A leucine in one helix of the target, a HIT family protein from Minwuia, offers both its oily side chain and its polar backbone to the starting binder, a nanobody. All structures and outcomes here come from computational predictions of the interface, not from measurement.

Target: MAAGFRIDPRLADMSLAVGDWPLCHVRLVDDGRWPWLLLIPRREGAVELFDLSQADRAALIEEAAEAARAVRELIGADKTNVATLGNQVPQMHVHVIGRLKGDAAWPGPIWGAGEPEPMEPEAAHELVERLRDMVDIRFTF

Starting nanobody: EVQLVESGGGVVQPGGSLRLSCVASRIIVRLSVVAWYRQTPGNQRDWLATIIFVGYTLYADSVKGRFTVSRDNAKNTVYLQMNSLRPEDTALYYCRDKSGDYWGQGTLVTVSS

Folding the sequences together gives this model.
């Protein structure tokens, strides 16, 4: 973990840790309606994409692409969504979501769509383990 | 290989009910995304309902309120409860594991007046 880097409690409280990639700390949002990952670049003070170096922005996109492939494969998703939206939580984080036709917000974005459905702890744990097993970029802990 | 076997199809009068079963092997239903489709001759398969690994369910507008998808993790089985059946529900019904893109062989439902 980089010195001085900390996860905003609001991001931590809504999610479960999956692990660390070369750039991002990766978390699974506790909402069973869709596989929803947060990719948080481990760079102190990063708020916007342009706060990251060119090399880190390139690394971020590669990690987002890997995450998108993983959530697509996890559920046979019809589409993936990749976005940043920091209006409430300024710390830089990228959302990666697997989407199915007919899901709770289809065809709209997931933000503001109804209420999260927390997962049973055992189911969430199993989902995290499955996610760790299906990616090419290895996690560290 | 993954196998999905549908059963429970048959002939029923309009307004009647049927429960279809999809028994899975070589996948764990609790950890999978299983969907139901139906097909009439000459047409593409139409999506009806999906259950995802945390038990969340999705429905096509055409069956919402009449059909219910559920599962029994101990029996590794997904169900489609079909109520208030109509002649237009007559079709070959399939279950599908979306994660691995595996399909069952189908079970025929006939709703005749």
């Amino acid at each position: 973990m980089a010195a001085g880097f900390r996860i905003d409690p609001r991001l931590a409280d809504m999610s479960l840790a999956v692990g660390d990639w070369p750039l991002c700390h990766v978390r699974l949002v506790d909402d069973g309606r869709w596989p929803w990952l947060l990719l948080i670049p481990r760079r102190e003070g990063a708020v916007e994409l342009f706060d990251l170096s060119q090399a880190d922005r390139a690394a971020l996109i590669e990690e987002a692409a890997e995450a998108a492939r993983a959530v697509r494969e996890l559920i046979g998703a019809d589409k993936t969504n990749v976005a940043t939206l920091g209006n409430q939580v300024p710390q830089m984080h990228v959302h990666v979501i697997g989407r199915l036709k007919g899901d709770a917000a289809w065809p709209g974005p997931i933000w503001g769509a109804g209420e999260p459905e927390p997962m049973e702890p055992e189911a969430a744990h199993e989902l995290v383990e499955r996610l760790r097993d299906m990616v090419d970029i290895r996690f560290t802990f | 290989e993954v196998q999905l076997v549908e059963s429970g199809g048959g002939v029923v009068q309009p307004g009647g009910s049927l429960r279809l079963s999809c028994v899975a092997s070589r996948i764990i239903v609790r950890l999978s995304v299983v969907a139901w489709y139906r097909q009439t001759p000459g047409n593409q398969r139409d999506w009806l309902a999906t259950i995802i690994f945390v038990g969340y369910t999705l429905y096509a507008d055409s069956v919402k309120g009449r059909f219910t998808v559920s599962r029994d993790n101990a029996k590794n089985t997904v169900y489609l409860q079909m109520n208030s059946l109509r002649p237009e529900d007559t079709a070959l019904y399939y279950c599908r594991d979306k994660s691995g893109d595996y399909w069952g062989q189908g079970t025929l439902v006939t709703v005749s007046s």

Numbering runs sequentially along each chain, without an antibody scheme. Substitutions are always in the binder.

## Variant S99Q

How does S99Q fare against the target compared with the starting design?

Prediction: It fares better. In CDR3, S99 hydrogen-bonds to the backbone of target L74. The longer glutamine keeps that bond and also rests against target L74 and I75, which probably outweighs binder K98 losing its packing on target L100. S99Q is carried forward.

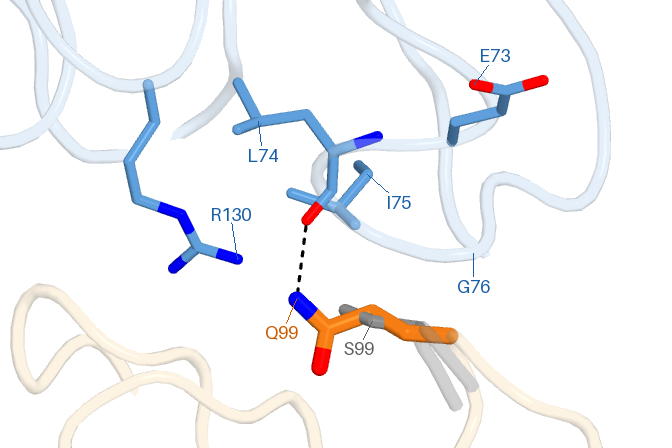
S99Q near target L74 and I75, with the old side chain gray, the new one orange and target residues blue. These views use one predicted model apiece and draw its polar contacts as dashes; the discussion ignores those that don't recur across predictions.

## Variant F53Q

With F53Q, is binding to the target tightened or loosened?

Prediction: Greatly loosened, by the look of it. The CDR2 phenylalanine lies on a hydrophobic patch formed by target L74, I75 and L127. With glutamine, no reliable pose emerges, suggesting that this version of the binder depends on the ring's packing.

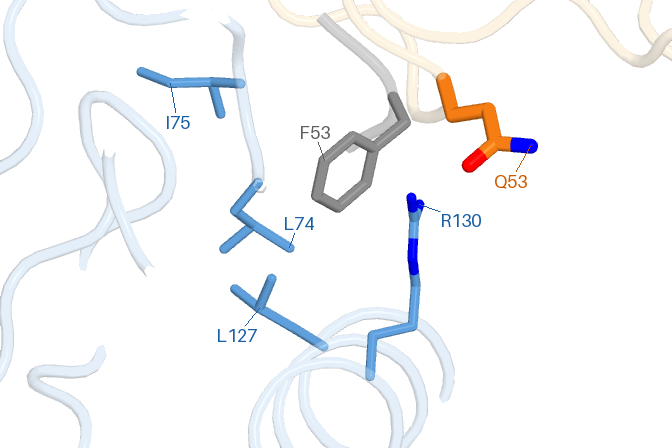
F53Q laid onto the earlier pose, near target L74, I75 and L127.

## Variant L31F/I52F/Q99F

Would swapping the best design so far for L31F/I52F/Q99F improve our hit?

Prediction: No, a large setback. Binder L31, in CDR1, touches target E126 and makes a backbone hydrogen bond to R130, while binder I52, in CDR2, only grazes the target. The variant cannot be placed confidently. Phenylalanine cannot supply Q99's side-chain hydrogen bonding, but any of the rings could be responsible.

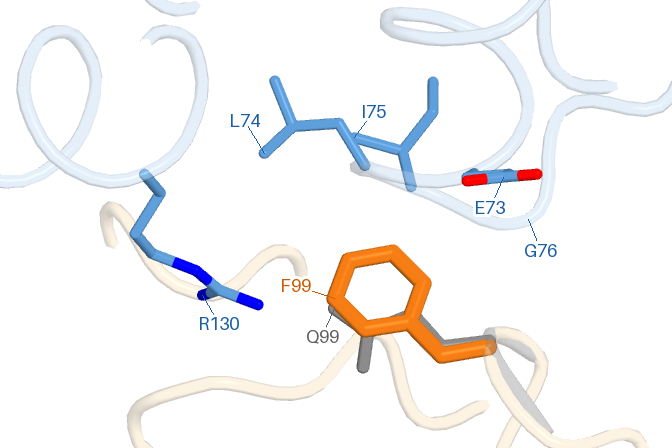
Q99F laid onto the earlier pose, near target L74 and I75.

## Variant F53I

After F53I, does the binder attach better than before?

Prediction: No, far less well, and its pose is uncertain. Isoleucine is hydrophobic too, but smaller and branched, so oiliness alone seems insufficient to replace the ring against target L74, I75 and L127.

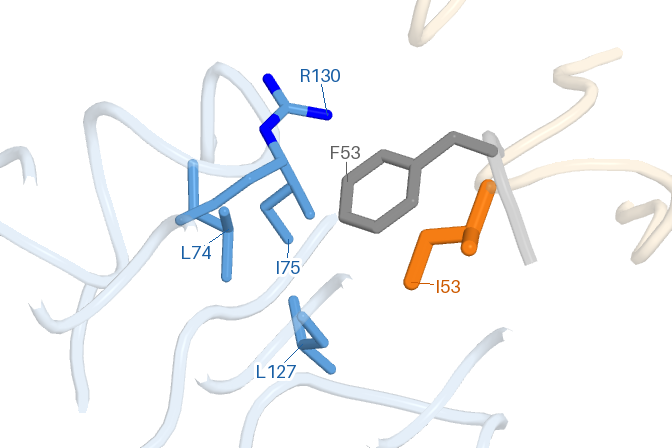
F53I laid onto the earlier pose, near target L74, I75 and L127.

## Variant R30G/I52M/L58Y

How does R30G/I52M/L58Y compare with the best design so far?

Prediction: It fares worse, with no dependable pose. Glycine removes the salt bridge from CDR1's R30 to target E126. Tyrosine adds bulk where CDR2's L58 meets target L100, G102 and D103. Either could hurt, and I52M cannot be excluded.

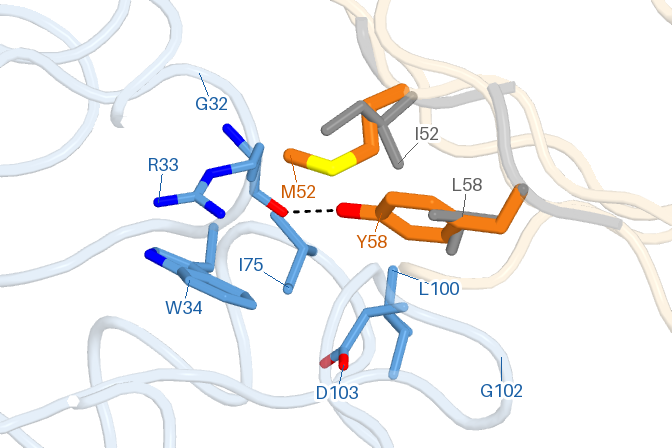
L58Y and I52M near target R33, L100, G102 and D103.

## Variant R30H/Y56S/K98H

Does R30H/Y56S/K98H tighten or loosen binding?

Prediction: It appears to loosen it sharply, leaving the pose unresolved. Binder R30 and CDR3's K98 form salt bridges with target E126 and D78, respectively, and mostly neutral histidine is probably a poor stand-in. Serine also removes the CDR2 ring that leans on target R33 and E117, so the cause remains unassigned.

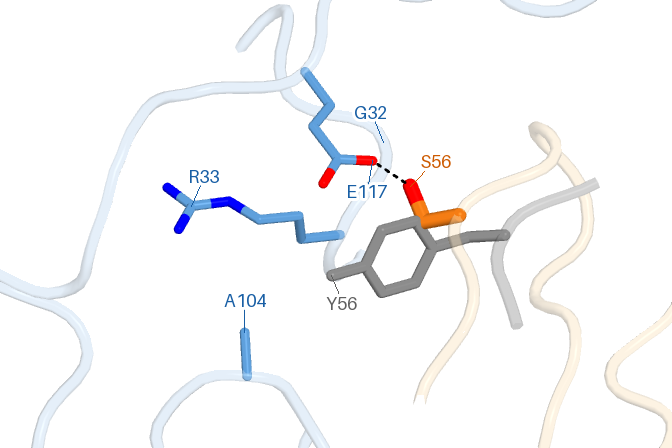
Y56S near target R33 and E117.

## Variant F53I/Y56G/Q99D

Would moving to F53I/Y56G/Q99D improve our hit?

Prediction: No, a major setback, without a trustworthy pose. F53I is already damaging alone and may be explanation enough. The variant also removes the Y56 ring and puts a negative charge beside target L74 and I75.

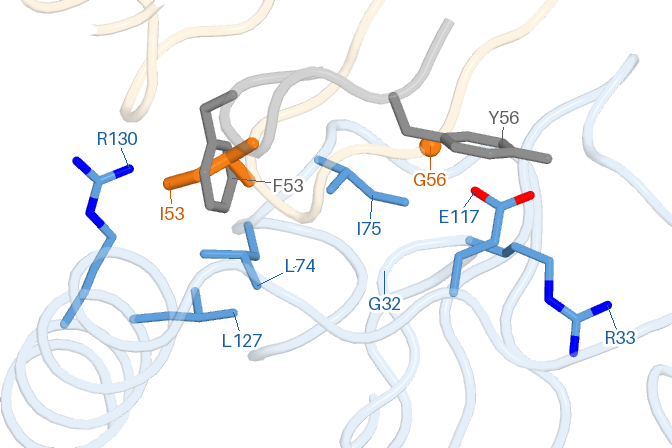
F53I and Y56G near target R33, L74, I75, E117 and L127.

## Variant L31E/I52K/Y56Q

Does the binder attach better after L31E/I52K/Y56Q?

Prediction: No, about as before. Binder K52 now hydrogen-bonds to the backbone of target R33 and packs against L100. Binder Q56 trades ring packing for a hydrogen bond to target E117. However, binder E31 gives up leucine's contacts and merely brushes target R130, and binder V54 leaves target G32. Gains and losses seem to cancel, and the variant is not kept.

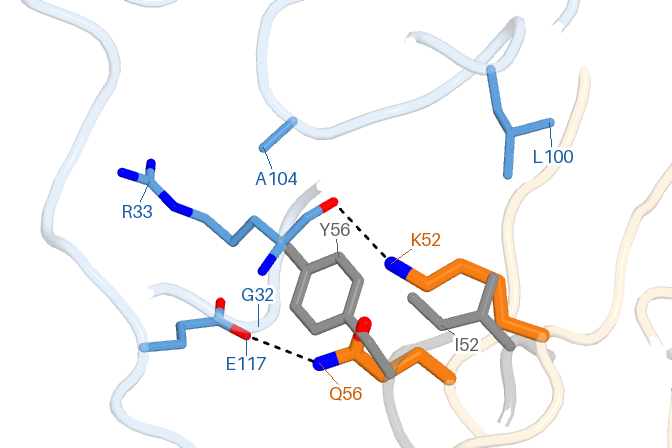
Y56Q and I52K near target R33, L100 and E117.

## Variant T50V/Y56F/L58F

How does T50V/Y56F/L58F fare against the best design so far?

Prediction: It fares worse, and its placement is doubtful. In CDR2, T50 hardly reaches target L100, Y56 loses its hydroxyl near target E117, and L58 becomes a ring beside the target's L100–D103 loop. The contacts do not reveal which matters.

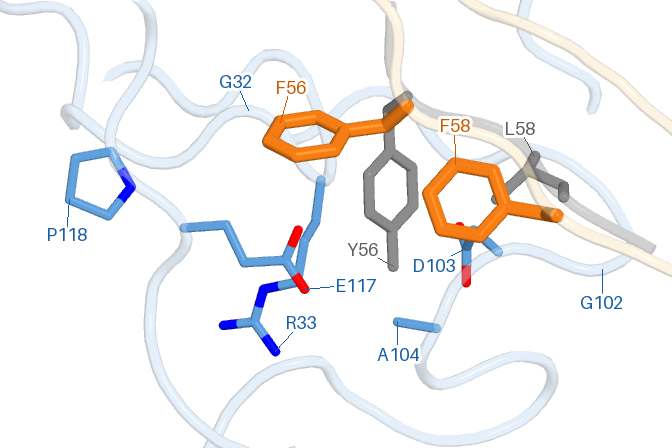
L58F and Y56F near target R33, G102, D103 and E117.

## Variant Y56R

With Y56R, is binding tightened or loosened?

Prediction: Tightened, by the look of it. Arginine keeps tyrosine's packing on target R33 and forms a salt bridge with E117. That charge pairing likely explains the gain, even though binder L31 and V54 lose their packing on target E126 and G32, respectively. Y56R is carried forward alongside S99Q.

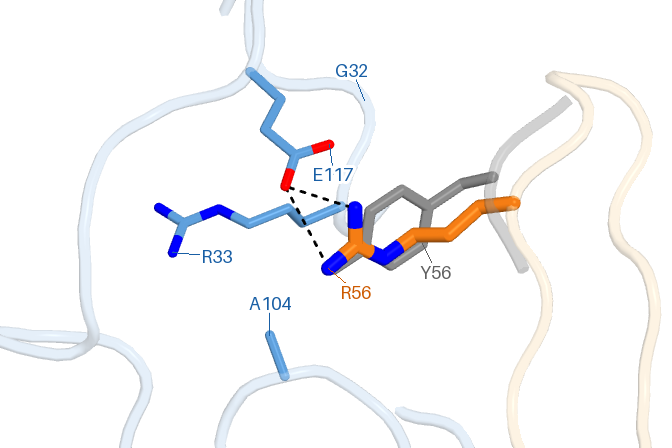
Y56R near target R33 and E117.

## Variant F53Q with R56 present

Would adding F53Q to the best design so far improve our hit?

Prediction: No, a large setback, and no convincing pose is found. The new salt bridge apparently cannot make up for taking the ring off target L74, I75 and L127.

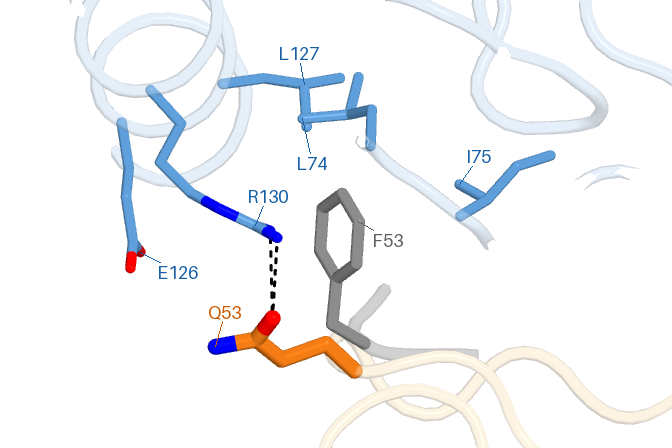
F53Q near target L74, I75 and L127.

## Variant L31Q/I52P/F53Q

After L31Q/I52P/F53Q, does the binder attach better than before?

Prediction: Yes, it attaches better. Binder Q31 keeps the backbone bond to target R130 and adds a hydrogen bond to E126. Binder Q53 exchanges hydrophobic packing for a hydrogen bond to the backbone of target L74. Binder V54 now lies against target M119 and L127, while binder R56 shifts its packing from target R33 to E117.

Since F53Q alone is harmful, its companions evidently change what this position tolerates. Binder P52 scarcely touches the target, but proline restricts the backbone and may reshape CDR2 so that V54 takes over some of the ring's role. Neither companion is tested alone, so the credit is shared, and all three are carried forward.

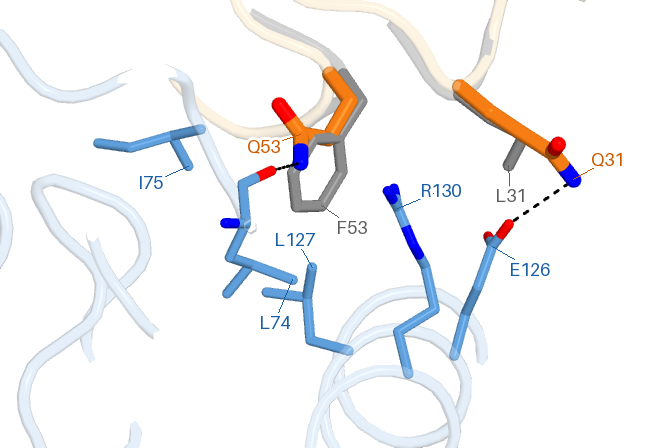
F53Q and L31Q near target L74, E126, L127 and R130.

## Variant R30G/V33Y/G55L

How does R30G/V33Y/G55L compare with the best design so far?

Prediction: It fares far worse, with no credible pose. The salt bridge to target E126 is removed, and larger side chains replace CDR1's V33, which sits on target I75, and CDR2's G55, which skims target G32. Lost charge and crowding are both plausible causes.

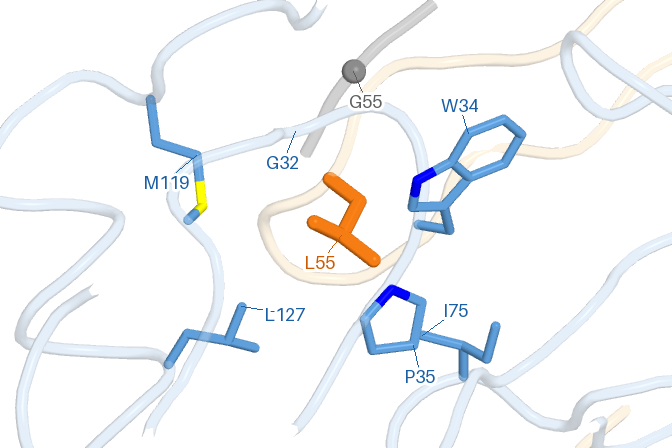
G55L near target G32, W34 and M119.

## Variant L58K

Does L58K tighten or loosen binding?

Prediction: It seems to loosen it greatly, and the pose becomes unreliable. Lysine might look suited to target D103, but leucine also nestles against target L100 and G102. That compact hydrophobic fit probably matters more than a possible charge pair.

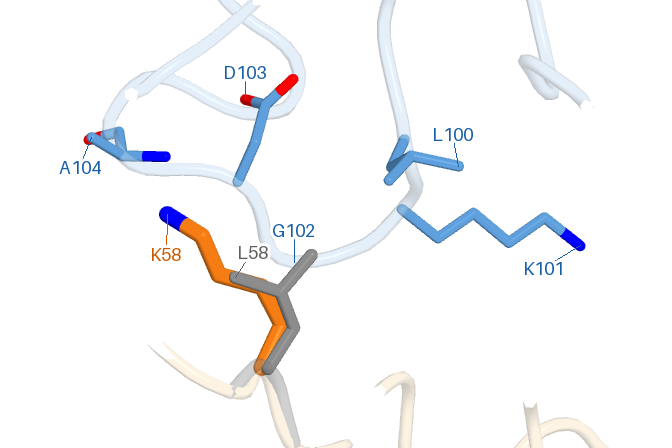
L58K laid onto the earlier pose, near target L100, G102 and D103.

## Variant R30G/R56D/L58I

Would switching to R30G/R56D/L58I improve our hit?

Prediction: No, a severe setback, with no settled pose. The arginines that pair with target E126 and E117 are gone, aspartate may repel E117, and isoleucine alters the shape facing target L100. Their separate effects are unknown.

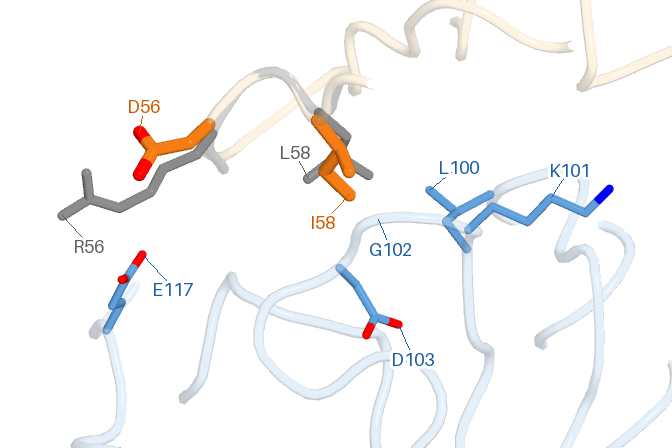
L58I and R56D laid onto the earlier pose, near target L100, D103 and E117.

## What the target wants

The best design overall is L31Q/I52P/F53Q/Y56R/S99Q. It is predicted to bind far better than the start, with moderate confidence in its interface.

Final nanobody: EVQLVESGGGVVQPGGSLRLSCVASRIIVRQSVVAWYRQTPGNQRDWLATIPQVGRTLYADSVKGRFTVSRDNAKNTVYLQMNSLRPEDTALYYCRDKQGDYWGQGTLVTVSS

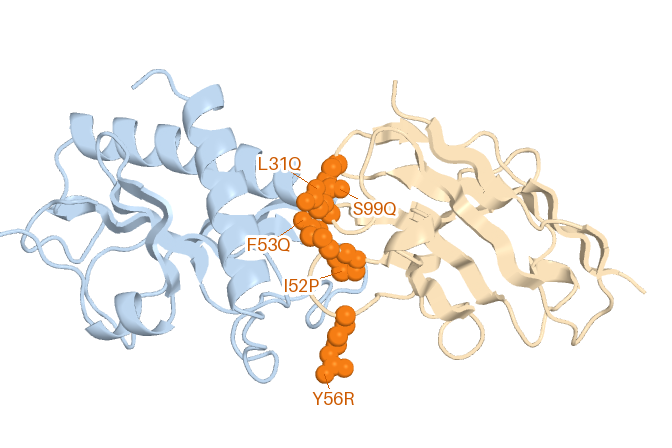
The final complex, with the target pale blue, the binder pale orange and substituted side chains as orange spheres.

The predictions favor positive side chains facing the target's acids: binder R56 at E117, R30 at E126 and K98 at D78, though only R56 is tested in isolation. They favor glutamine at binder position 99, bonding to the backbone of target L74 while packing on I75. Hydrophobic support comes from binder V33 on target I75, V54 on M119 and L127, and L58 and framework W47 on the L100–D103 loop.

Binder position 53 depends on context: the predictions favor phenylalanine with the original neighbors, and glutamine only together with Q31 and P52. They argue against replacing that ring on its own or putting lysine at position 58, and, less directly, against removing salt bridges or adding several bulky side chains at once.